# Tuning a minibinder against a cold shock domain-containing protein

How can one small protein complement a surface that mixes oily side chains, exposed backbone and charged arginines? Covering nonpolar patches releases water, but any polar group buried along the way needs a new partner. A cold shock domain-containing protein from Chloroflexota poses this problem to a helical, 90-residue minibinder.

Target sequence: MSSRLRAVTCQRCGSGFVLTTNYLDLLARRGVKVVVPALCPTCFLATGPLRKERGKVKWFDSRKHYGFIITEEGREIFFHEKQILGDGLDGPKEGQVALFHVRYRVEGPEALNVELTRG

Starting binder: SLERLLEAQEERIIRILERASAREVLALLDWIKSFFYEPSPRLYREIRRAIGRQSASDRRRLRKAWKKVKAELAEAEAEVEAEEAQQQQQ

Backbone model:
Amino acid sequence: MSSRLRAVTCQRCGSGFVLTTNYLDLLARRGVKVVVPALCPTCFLATGPLRKERGKVKWFDSRKHYGFIITEEGREIFFHEKQILGDGLDGPKEGQVALFHVRYRVEGPEALNVELTRG
Amino acid sequence: SLERLLEAQEERIIRILERASAREVLALLDWIKSFFYEPSPRLYREIRRAIGRQSASDRRRLRKAWKKVKAELAEAEAEVEAEEAQQQQQ
């Protein structure tokens, strides 16, 4: 039987929803703090994109496959190329506005679900 | 039981997908990625159908996003399986 099912309480509506993986627990054991709010699918869809932070791409190195975003508060946040949503044909450009969630790791914050705007 | 809750949860998601806009489909893909949620085979099919109902440009964008999400789920599952195998050897 699957020991990977877990009930989680939605932070917005209080109802239970089910997660299907032990991966988040594995990340936690490795010191990765996930900051995405625990929202059930219905509440997640109703709020649109989760409360994402805003920043600007400080730099990106396509050979190394990572870069940094600087937030409006001046924090520098690492992001890997695979976290970028969408096509990515041109790659991130310096100064481009980014919307993202933050994951805190022992090594520092990392941006997830990075949405790059055209403007 | 957790299995019954999971089944009801996926039935709700499927009903949402039946009339979902491209934005709503993308938000569900974001939820799946954020929680590393592995859809059942039925939900996999309904996600594909929902993407297929979108305009040509939205369909192309959503298919690329879905491919990336599936790859990340596969990498995460492989890592969990490797960890479980190592723990059994201890």

All structures and outcomes here come from computational prediction, and none is measured. Each round alters the binder's parent sequence, meaning the best design so far, and is judged against it.

## Round 1: A76V

Would you expect A76V to destabilise the binder–target complex? No, predicted stability stays about the same, and the parent sequence is kept. Alanine and valine at this helix 4 position both rest against target Y23, so the extra methyl groups find no new partner.

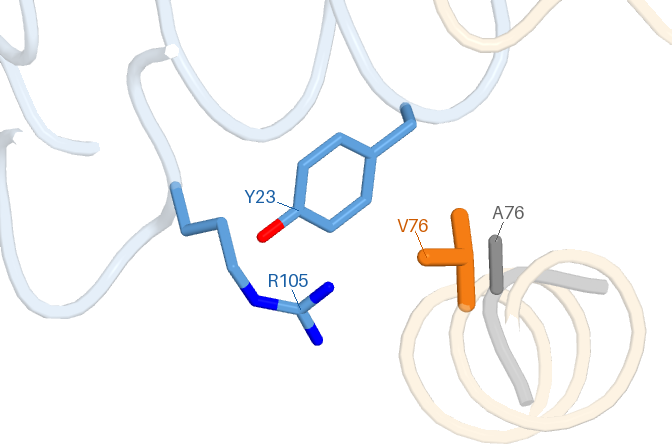
A76V, with the old side chain in gray, the new one in orange, and target Y23 and R105 in blue. Dashes in these pictures mark polar contacts in a single prediction; the discussion ignores those that don't recur across predictions.

## Round 2: E79V

What is the impact of E79V on binding strength? It is predicted to be essentially unaffected, so the change is dropped. In helix 4, valine still touches target Y23 but gives up glutamate's hydrogen bond to it, along with a contact to target L26 and a salt bridge to target R30. Those interactions appear dispensable.

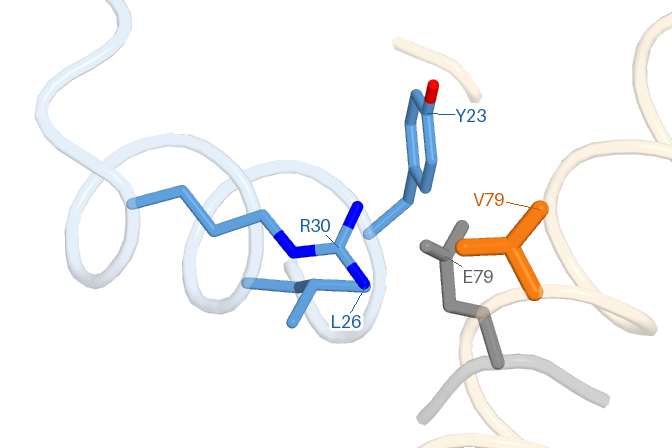
E79V beside target Y23, L26 and R30.

## Round 3: Y37S

True or false: compared with the parent sequence, Y37S alters binding very little? False; predicted binding deteriorates sharply, and tyrosine stays. Its ring lies against target T20 from a binder loop, whereas serine only grazes target L19 and T20. The bulky ring may also support the loop's shape.

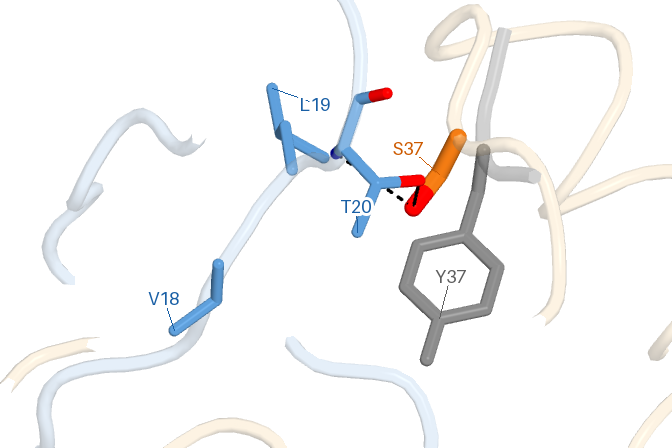
Y37S beside target V18, L19 and T20.

## Round 4: K33R

Would you expect K33R to destabilise the complex? No, the complex is predicted to be stabilised, and K33R enters the parent sequence. The helix 2 lysine has no lasting partner on the target, while arginine hydrogen-bonds to target Q83 and N113 and leans on target L112.

Its broad guanidinium group can donate several hydrogen bonds, which may outweigh sitting near the positive charge of target R103. Binder D30 and K68 also gain hydrogen bonds to the target, so the benefit could be partly indirect.

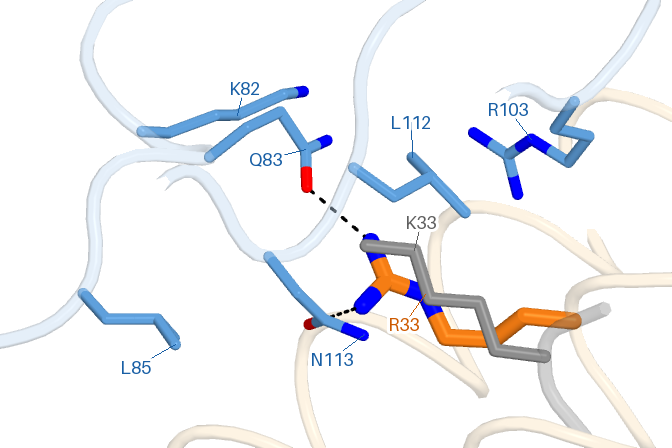
K33R among target Q83, R103, L112 and N113.

## Round 5: R33A+E38M

How does R33A+E38M affect binding strength? Computed strength is about level, and neither change is kept. Alanine sheds arginine's hydrogen bonds, but also its like-charge encounter with target R103. In the loop, methionine loses glutamate's hydrogen bonds to target S3 and N22 while retaining the backbone bond to target T20. A loss at one position could be masking a gain at the other.

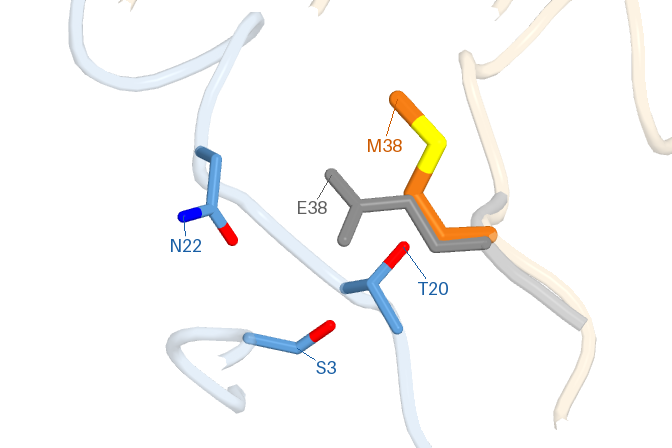
E38M beside target S3, T20 and N22.

## Round 6: F36H

True or false: F36H makes little difference to binding? True, as modelled, so the parent sequence stands. Histidine preserves the loop's contact with target Y23 and exchanges packing against target R103 for a hydrogen bond to the backbone of target Y104. The trade seems roughly even.

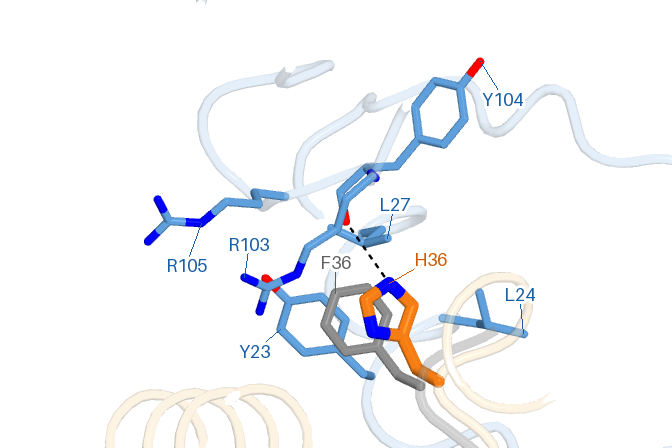
F36H near target Y23, R103 and Y104.

## Round 7: F36Y+E72S

Would you expect F36Y+E72S to destabilise the complex? Yes, predicted stability falls, and both changes are discarded. Tyrosine keeps phenylalanine's contacts and adds hydrogen bonds to target R103 and, through its backbone, target T20. Serine in helix 4 forfeits glutamate's salt bridge to target R103 and hydrogen bond to target Q83. That loss is a plausible cause, although neither change is tested alone.

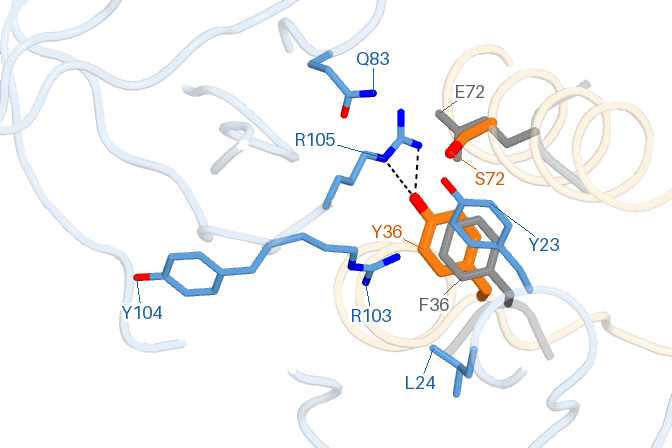
F36Y+E72S with target Y23, Q83 and R103.

## Round 8: E24W

What does E24W do to binding strength? The prediction hardly moves, and glutamate remains. This helix 2 residue only brushes target L45, whereas tryptophan settles against target L45 and A46. Meanwhile, binder W31 loses its hydrogen bond to the backbone of target L39, perhaps offsetting the added nonpolar contact.

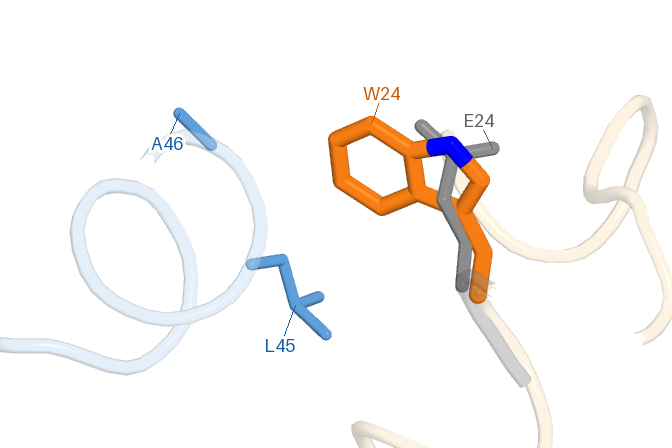
E24W beside target L45 and A46.

## Round 9: E72K

True or false: E72K leaves binding much as it is? False; modelled binding deteriorates, and the change is rejected. Lysine holds neither of glutamate's partners, target Q83 and R103, and binder R33 also lets go of target Q83 and L112. A positive side chain probably fits poorly opposite the target's arginine.

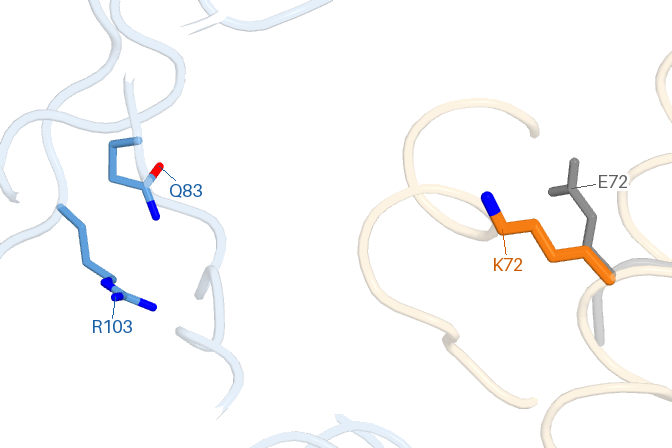
E72K with target Q83 and R103.

## Round 10: F36M

Would you expect F36M to destabilise the complex? Yes, the complex is predicted to be less stable, so phenylalanine stays. Methionine reaches target Y23 but no longer lies against target R103. Since histidine loses that same contact without penalty, a flat ring or a compensating hydrogen bond may be what methionine lacks.

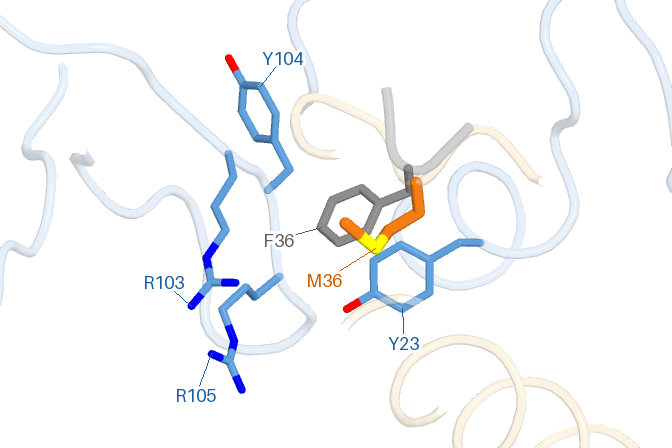
F36M near target Y23 and R103.

## Round 11: Y37R

What is the impact of Y37R on binding strength? Predicted strength drops steeply, and the parent sequence is retained. Arginine keeps the contact with target T20 and even adds hydrogen bonds to target T20 and Y23, though binder W31 and R33 lose contacts. The local interactions do not explain so large a fall.

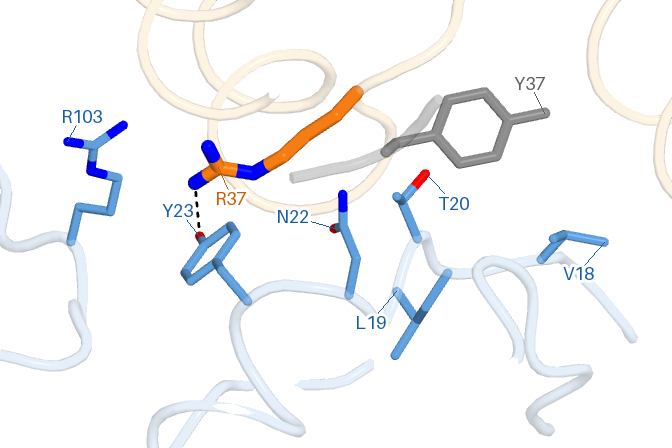
Y37R near target T20, N22 and Y23.

## Round 12: E38Q

True or false: compared with the parent sequence, E38Q alters binding very little? False; predicted binding improves, and E38Q is carried forward with K33R. Glutamine retains the packing and backbone hydrogen bond with target T20 but loses the bonds to target S3 and N22.

Elsewhere, binder Q9, I16 and W31 pick up contacts with target F17, T42 and P37, respectively. Removing the loop's negative charge may let the binder seat better, which would also fit methionine offsetting R33A in round 5.

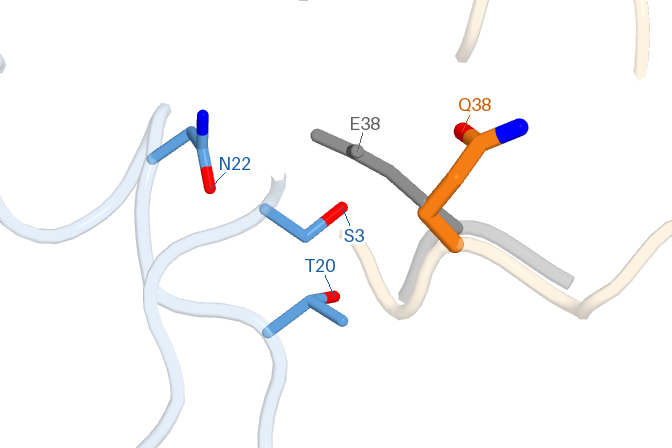
E38Q beside target S3, T20 and N22.

## Round 13: E72Y

Would you expect E72Y to destabilise the complex? Yes, computed stability falls greatly, and glutamate is kept. Tyrosine merely skims target R103, replacing neither the salt bridge nor the hydrogen bond to target Q83. Designs with serine, lysine or tyrosine here all fare worse, suggesting that the carboxylate matters.

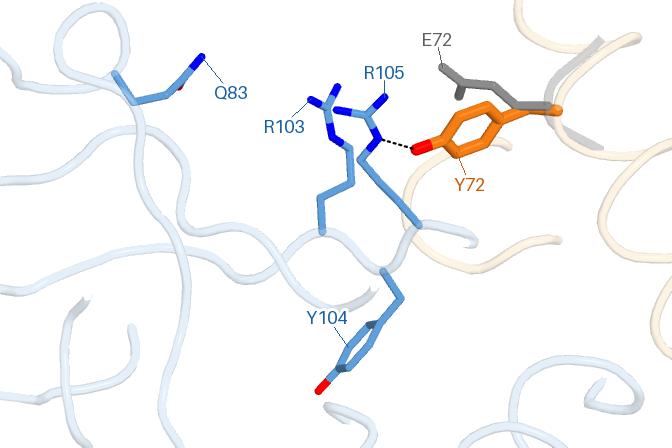
E72Y near target Q83 and R103.

## Round 14: S34L

How does S34L affect binding strength? It is predicted to stay about the same, and the change is not adopted. Serine in helix 2 scarcely reaches the target, while leucine meets target V36, F44 and R103. Binder L5, Q9 and I16 in helix 1 lose contacts, so packing may simply be redistributed.

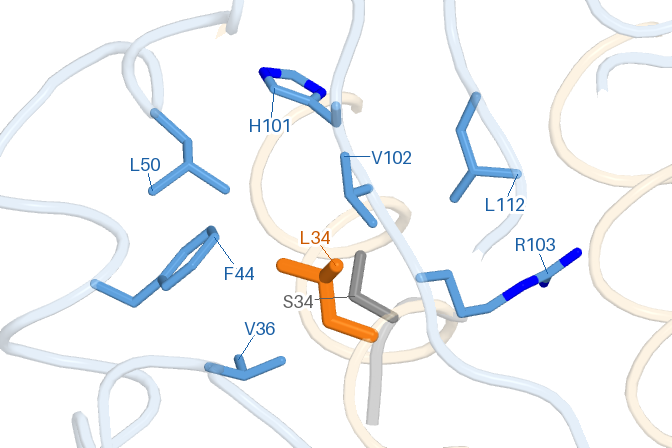
S34L among target V36, F44 and R103.

## Round 15: S34L+F36H

True or false: S34L+F36H makes little difference to binding? False; modelled binding improves, and both changes join the parent sequence. Leucine rests on target R103, which serine only grazes. Histidine keeps phenylalanine's contacts with target T20, Y23 and R103, adds target L24, and hydrogen-bonds to the backbone of target Y104.

Each change is neutral alone, although F36H is tested singly on an earlier parent sequence. They appear to cooperate, perhaps because leucine steadies target R103 beside the histidine.

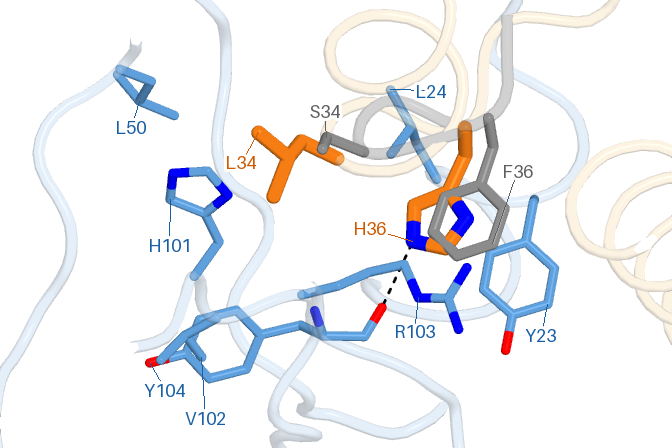
S34L+F36H with target Y23, L24, R103 and Y104.

## Round 16: I16V

Would you expect I16V to destabilise the complex? No, predicted stability is about the same, and isoleucine remains. Shorter by one carbon, valine largely withdraws from target T42 and disturbs nothing else. This helix 1 contact seems to contribute little.

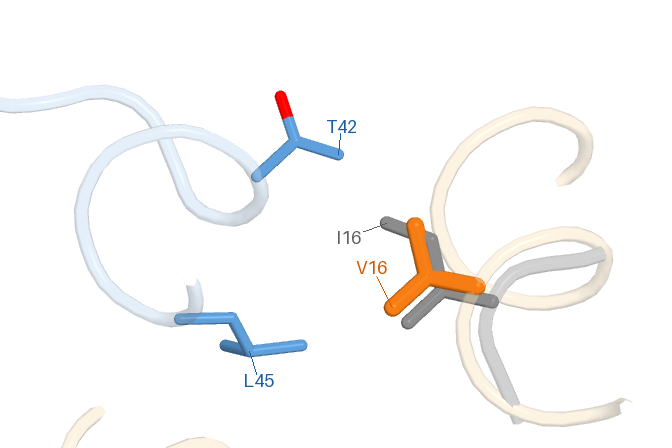
I16V beside target T42 and L45.

## Round 17: Q9E+E83K

What does Q9E+E83K do to binding strength? Computed strength decreases sharply, and the pair is dropped. In helix 1, glutamate still touches target P41 but loses glutamine's packing on target V18 and hydrogen bond to its backbone, possibly because a carboxylate lacks the amide's donor. In helix 4, lysine turns a salt bridge with target R30 into a meeting of like charges. Either change, or both, could be responsible.

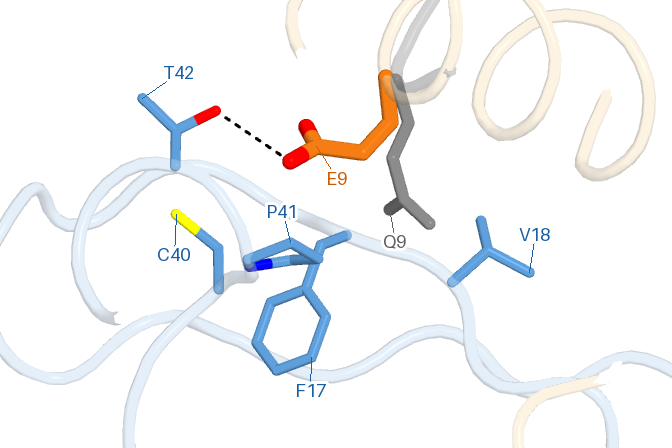
Q9E near target F17, V18 and P41.

## Round 18: A27L

True or false: A27L leaves binding much as it is? False; predicted binding deteriorates greatly, and alanine stays. From helix 2, alanine touches target L45, while leucine also reaches target F44, G48 and P49. Binder L5, I16 and D30 lose contacts, suggesting that the added bulk shifts the binder out of a close fit.

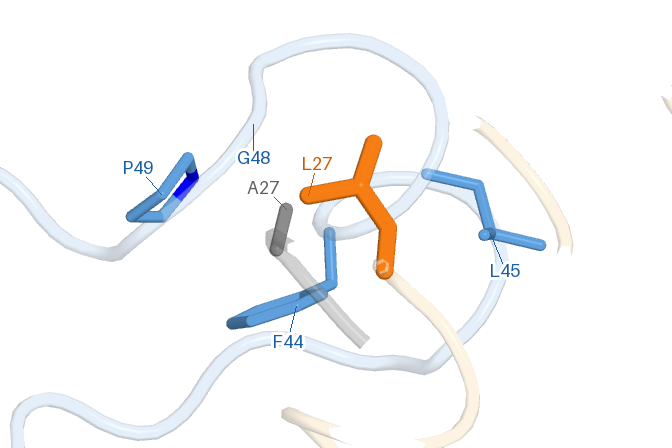
A27L among target F44, L45, G48 and P49.

## The resulting design

The best design overall carries K33R+S34L+F36H+E38Q. It is predicted to bind far better than the starting binder, and its interface is modelled with confidence.

Final binder: SLERLLEAQEERIIRILERASAREVLALLDWIRLFHYQPSPRLYREIRRAIGRQSASDRRRLRKAWKKVKAELAEAEAEVEAEEAQQQQQ

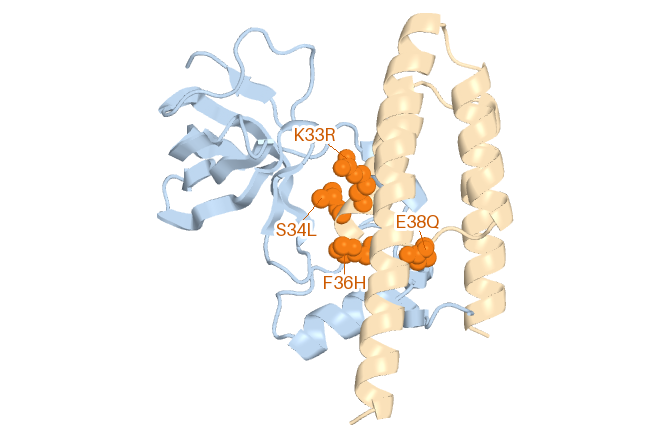
The final complex, with the target in pale blue, the binder in pale orange and the changed side chains as orange spheres.

## What this target wants from a binder

Around target Q83 and R103, the predictions favor glutamate at binder position 72 for its salt bridge and hydrogen bond, arginine over lysine at 33, and leucine at 34 paired with histidine at 36. Beside target T20, they favor tyrosine at binder position 37 and neutral glutamine over glutamate at 38.

Binder W31 and F35 cover the nonpolar patch around target P37, though neither is varied. Binder Q9 and E83 are worth preserving as an amide and an acid, on the evidence of one joint change.

The predictions argue against removing the acid at binder position 72, replacing the ring at 37, or placing methionine at 36 or a bulky side chain at 27. Larger nonpolar residues at binder positions 24 and 76 bring no computed gain, so added bulk alone is a poor guide.